Let's begin with a tryptophan. It sat on a helix of our target, a bacterial YopX protein domain-containing protein, and offered a broad aromatic ring in a site otherwise rich in charged side chains. Facing it was a nanobody, and each mutant of that nanobody was built on the best design so far, the current lead, and compared with it. The structures and binding effects I'll describe were all predicted by computer, and none was measured at the bench.

Here is the target: MTIRYFRRVEERINESAWLIEQKNTVTEYDEDADVGFIGGRIQFKDGSVFHFKEILIGEKRHYRFHYMDGENNLISRWDTAPHHKELKTFPYHVHLADAVKECESVTLIGILDKIETIVIDRLEDLS

And here is the starting nanobody: QLQLVESGGGLVQAGGSMRLSCAASGTLDIKAMGWHRQAPGKQRELVARIARRYPYYDDSVKGRFTISRDNTKNTVYLQMNSLKVEDTAVYYCAALVLKEDSEYPITFYWGQGTQVTVSS

I'll number each chain sequentially, without an antibody numbering scheme, which makes our tryptophan W18. At the start, the nanobody's A32, R49 and Y56 gathered around it, while K31 in CDR1 formed a salt bridge with target D121. CDR2 residues 51 to 54 met the target around E124, and CDR3 residues 104 to 106 lay along the target from T107 to T117.

## Y56V

The first mutant, Y56V in CDR2, scored far below the starting design. The tyrosine had rested against target W18, and with valine the nanobody could not be placed reliably on the target. A short, branched side chain probably could not reach the tryptophan as the ring had, and Y56 stayed.

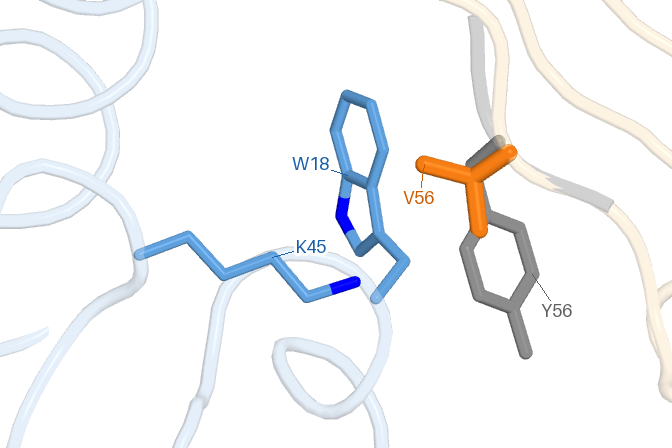
Y56V beside target W18 and K45, with the old side chain in gray, the new one in orange and target residues in blue. Throughout, dashed lines are the polar contacts of just the one model drawn; only those that persist from model to model count as bonds in the text.

## E103I

With E103I in CDR3, predicted binding was improved, and this became the current lead. The glutamate had only grazed target T107 and G110, and the isoleucine made similarly light contact with G110 and K114. The gains appeared elsewhere: the nanobody's K31 met target I120, while its R49 formed a salt bridge with target E15 and its F108 settled against that same residue. Shedding a negative charge near an acidic target may have helped, but the local contacts explained little.

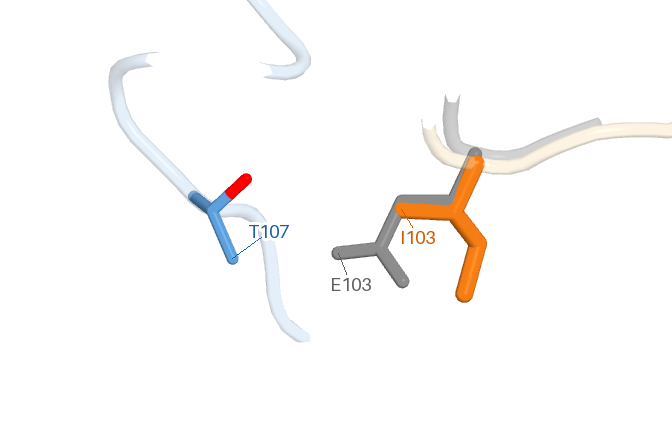
E103I beside target T107.

## R49Y/I106H

Next came R49Y/I106H, which underperformed the current lead in silico by a wide margin. In CDR2, R49 had paired with target E15 and leaned on W18. In CDR3, I106 had nestled among target D113, E116 and T117, with a backbone hydrogen bond to D113. The mutant gave no trustworthy complex. Either the lost positive charge or the polar ring at 106 could have been responsible, and neither mutation was kept.

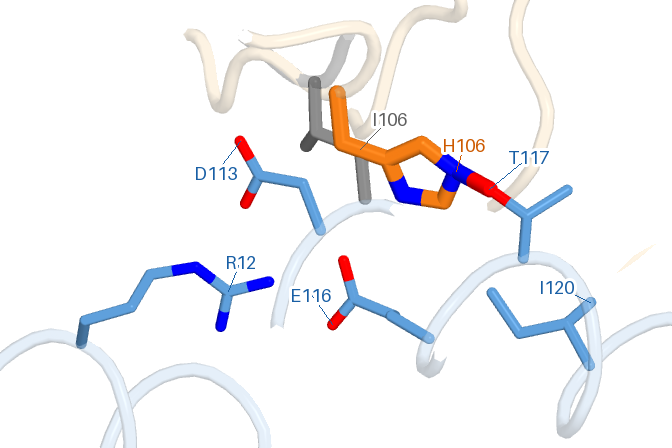
I106H among target R12, D113, E116, T117 and I120.

## R52E/S102P

R52E/S102P scored above the current lead, and both mutations were carried forward. In CDR3, S102 had made no lasting contact, whereas proline formed a backbone hydrogen bond with target K114. Proline restricts the backbone, so it may have held the loop in a suitable shape. In CDR2, residue 52 kept its backbone hydrogen bond to target E124 and now lay against that residue, bringing like charges together. That makes proline the more appealing explanation, although this pair could not separate the two.

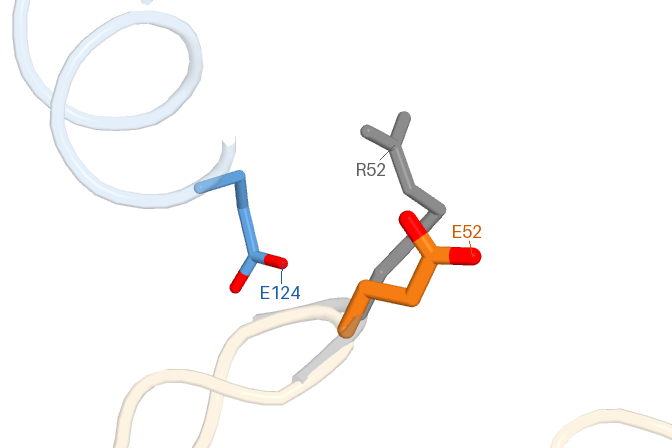
R52E beside target E124.

## A51D

A51D, in CDR2, sharply reduced predicted binding. The alanine had sat directly against target E124, and with aspartate no dependable arrangement emerged. The likely trouble was a larger, negatively charged group pressed against a glutamate, where a methyl had fitted.

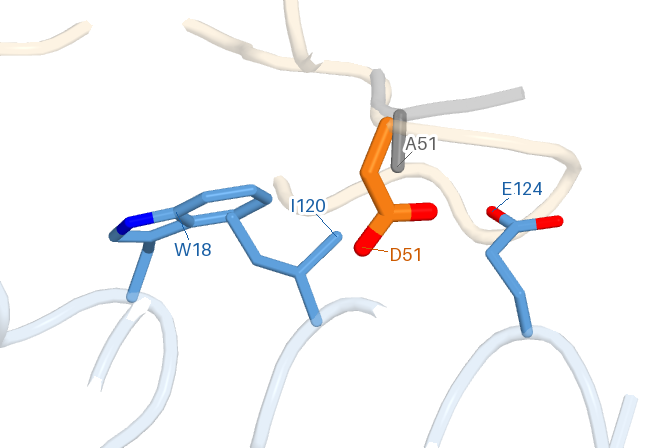
A51D laid onto the earlier design's pose, with target W18, I120 and E124.

## Y56F/P105R

The pair Y56F/P105R scored below the current lead. Phenylalanine preserved the contact with target W18. In CDR3, however, P105 had lain against target D113 and K114, and arginine only brushed D113. The nanobody also lost the K31 salt bridge, the P102 hydrogen bond and a contact between I103 and target S105, though Y104 gained contact with target K114 and I106 regained a backbone bond to D113. I suspect that removing proline rearranged the loop, but Y56F was never tried alone.

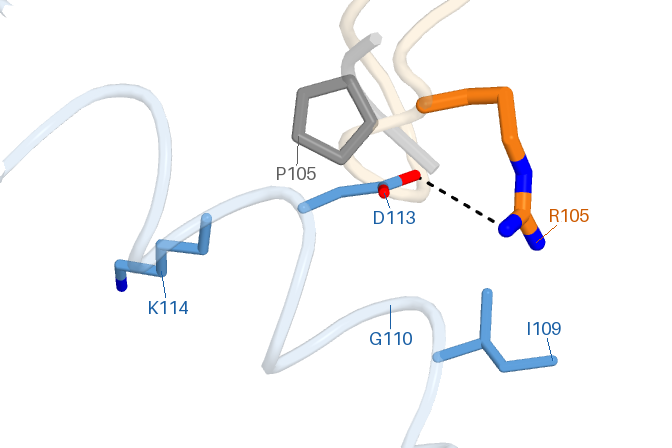
P105R with target I109, G110, D113 and K114.

## I106L

I106L, in CDR3, outperformed the current lead in silico and took its place. Leucine occupied the same spot against target D113, E116 and T117, and made a backbone hydrogen bond to D113 that the preceding lead lacked. Moving the side chain's branch away from the backbone may have eased the fit. That bond had come and gone with isoleucine, though, so it was not unique to leucine.

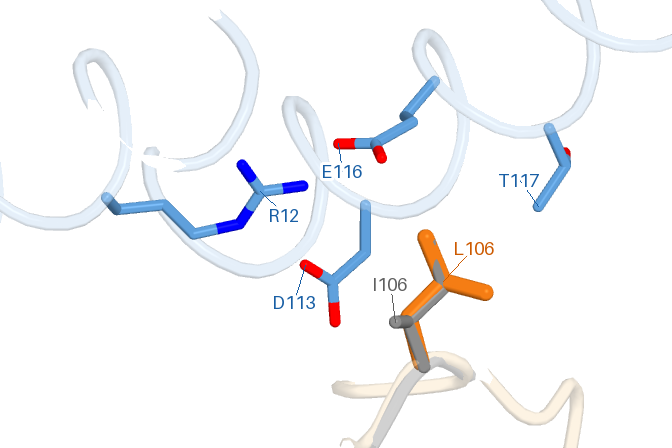
I106L among target R12, D113, E116 and T117.

## A32D/Y104P

For A32D/Y104P, predicted binding was greatly reduced. A32 in CDR1 had touched target W18, while Y104 in CDR3 had hydrogen-bonded to target T107 and covered T107, I109 and G110. The mutant had no convincing placement. A charge beside the tryptophan and the loss of the tyrosine ring were both plausible causes.

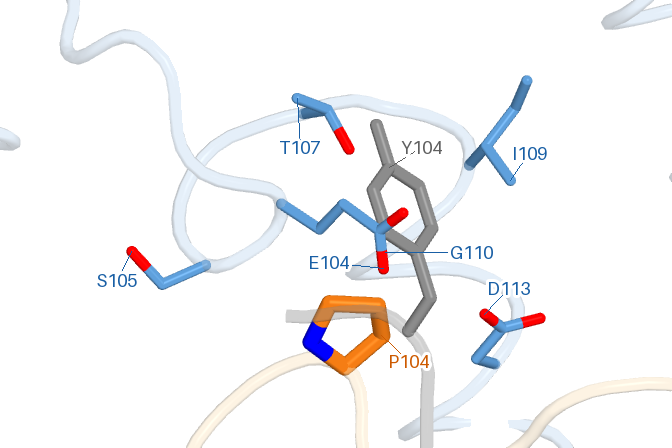
Y104P with target E104, S105, T107, I109, G110 and D113.

## Y54W

Y54W, in CDR2, left predicted binding essentially unchanged. Like tyrosine, tryptophan contacted target L123 and made a backbone hydrogen bond to E124. It also reached target W18, L19, K45 and S127, and the nanobody's L46 came against W18. Notice that this wider footprint brought no clear benefit, for reasons the contacts did not reveal. The current lead kept its tyrosine.

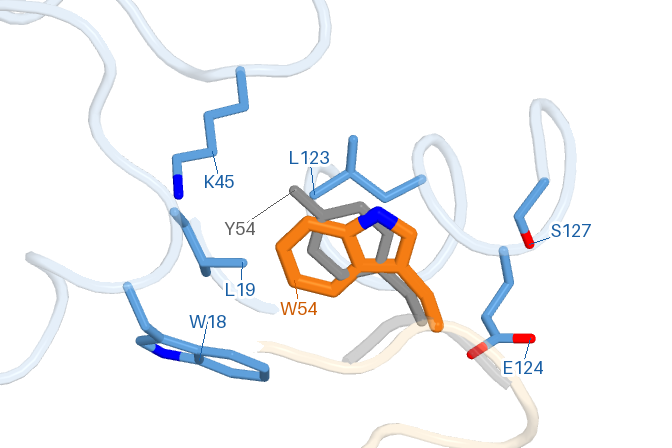
Y54W among target W18, L19, K45, L123, E124 and S127.

## E52N/I103R

E52N/I103R underperformed the current lead in silico. Asparagine at 52 removed the like-charge pairing with target E124 while retaining the contact and the backbone hydrogen bond. Arginine at 103 rested on target S105, just as isoleucine had. You might have expected relief of that repulsion to help, and the contacts offered no clear account of the decline.

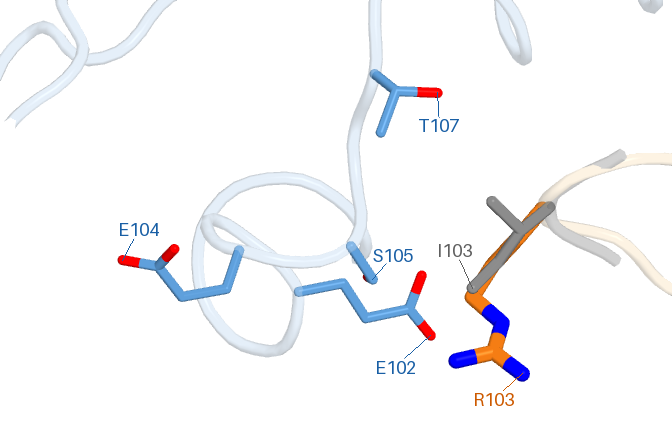
I103R with target E102, E104, S105 and T107.

## A51K

Back at position 51, A51K scored far below the current lead. Alanine's contact with target E124 gave way to a complex too uncertain to interpret. Lysine could in principle have paired with that glutamate, yet it fared as poorly as aspartate had. Since both charges were costly, the simplest inference was that this spot needed something small and uncharged.

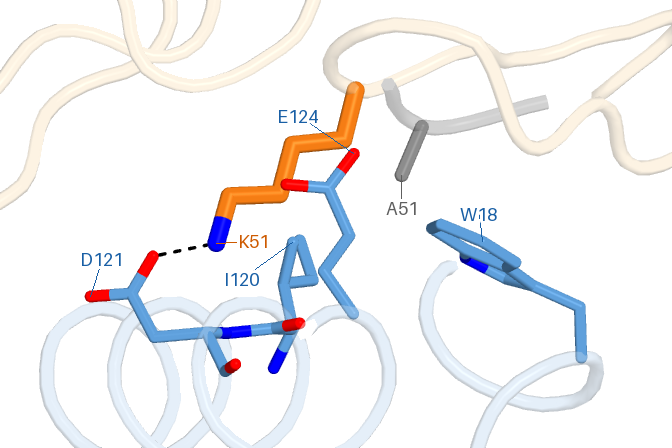
A51K with target W18, I120, D121 and E124.

## Y104S/F108M

With Y104S/F108M, both in CDR3, predicted binding was reduced. Serine found a hydrogen bond to target D113, but gave up tyrosine's bond to T107 and its coverage of T107, I109 and G110. F108 had only skimmed target E15, and methionine made no persistent contact. The missing tyrosine ring seemed the larger loss, though the two mutations were not tested apart.

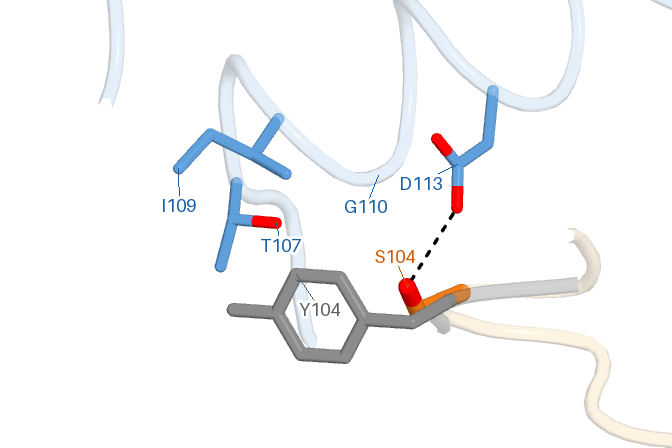
Y104S with target T107, I109, G110 and D113.

## A32Y

A32Y, in CDR1, heavily underperformed the current lead in silico. Alanine had fitted against target W18, and with tyrosine no reliable binding mode remained. Aromatic rings often pair well with tryptophan, but here there was probably room for little more than a methyl group. That reading also fitted the earlier mutant containing A32D.

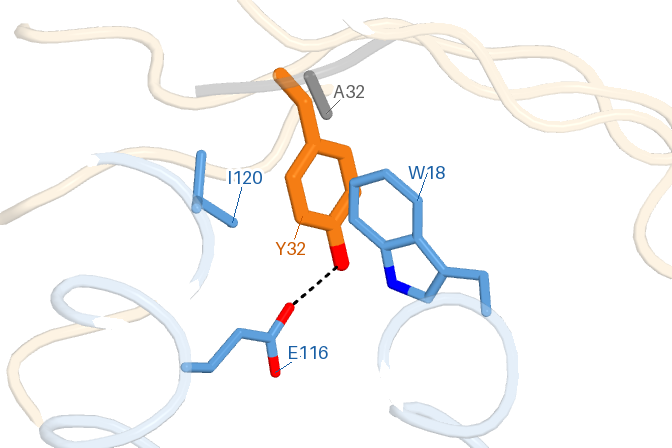
A32Y with target W18, E116 and I120.

## R49I/P105Y

R49I/P105Y scored far below the current lead. Isoleucine at 49 still touched target W18, but tyrosine at 105 traded proline's hold on target D113 and K114 for a glancing contact with D113. The nanobody also lost the K31 salt bridge to D121 and the hydrogen bonds from P102 to K114 and Y104 to T107. The resemblance to the mutant containing P105R suggested that proline organized this loop, although losing R49 may have contributed.

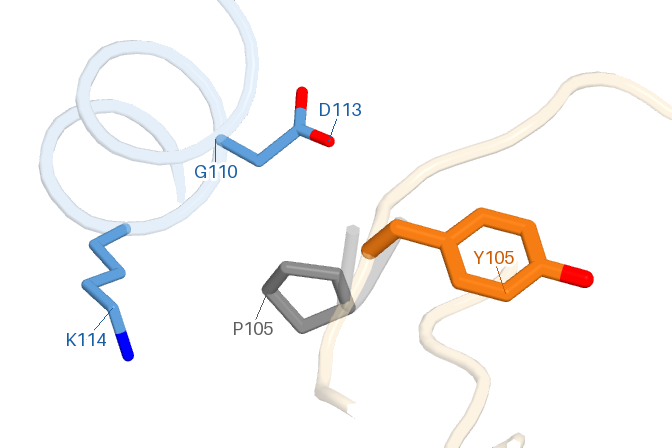
P105Y with target G110, D113 and K114.

## P102S/Y104H

Predicted binding for the CDR3 pair P102S/Y104H was reduced. Returning to serine removed the backbone hydrogen bond to target K114, and the nanobody's P105 lost touch with K114 too. Histidine kept only I109 among the tyrosine's target partners. Both a looser loop and a smaller ring could have mattered.

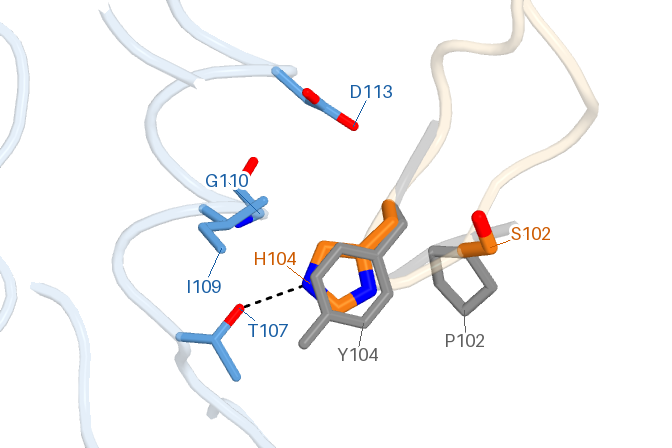
P102S/Y104H with target T107, I109, G110 and D113.

## R53H

R53H, in CDR2, scored about level with the current lead and was not adopted. Histidine kept the backbone hydrogen bond to target E124, but lacked arginine's salt bridge and its side-chain bond to the E124 backbone. Those side-chain interactions apparently added little.

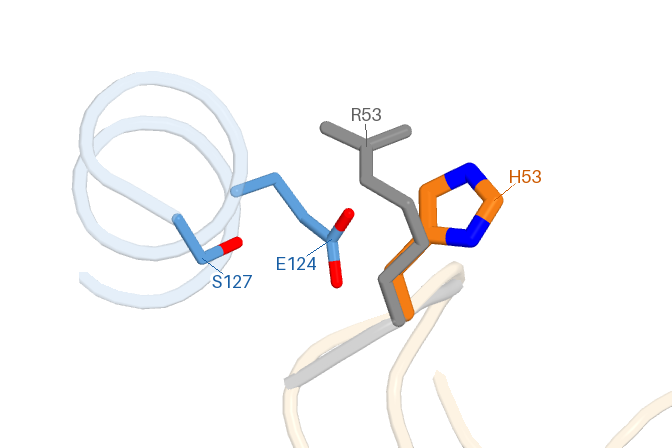
R53H with target E124 and S127.

## The overall best design

The best design carried R52E/S102P/E103I/I106L. It scored far above the start, and its interface was predicted with confidence.

Here is its sequence: QLQLVESGGGLVQAGGSMRLSCAASGTLDIKAMGWHRQAPGKQRELVARIAERYPYYDDSVKGRFTISRDNTKNTVYLQMNSLKVEDTAVYYCAALVLKEDPIYPLTFYWGQGTQVTVSS

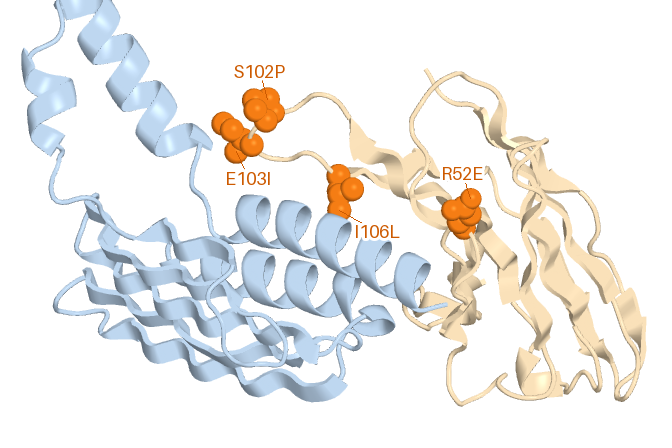
The whole final complex, with the target in pale blue, the nanobody in pale orange and the side chains that differ from the start as orange spheres.

So what did this target want from a binder? Around target W18, the predictions favored a small alanine at nanobody position 32 and an aromatic ring at 56, alongside R49, which was only ever changed in pairs. Around target E124, they favored alanine at 51 and backbone hydrogen bonds from 52 to 54, with latitude for histidine at 53 or tryptophan at 54. The best design also kept the salt bridge from K31 to target D121.

In CDR3, the predictions favored isoleucine over glutamate at 103 and leucine over isoleucine at 106. On the evidence of paired mutations, they also favored prolines at 102 and 105, beside target K114, and a tyrosine at 104 spanning target T107 to G110. What they argued against most clearly was bulk at 32, a larger, charged side chain at 51, and trading the ring at 56 for a short branch.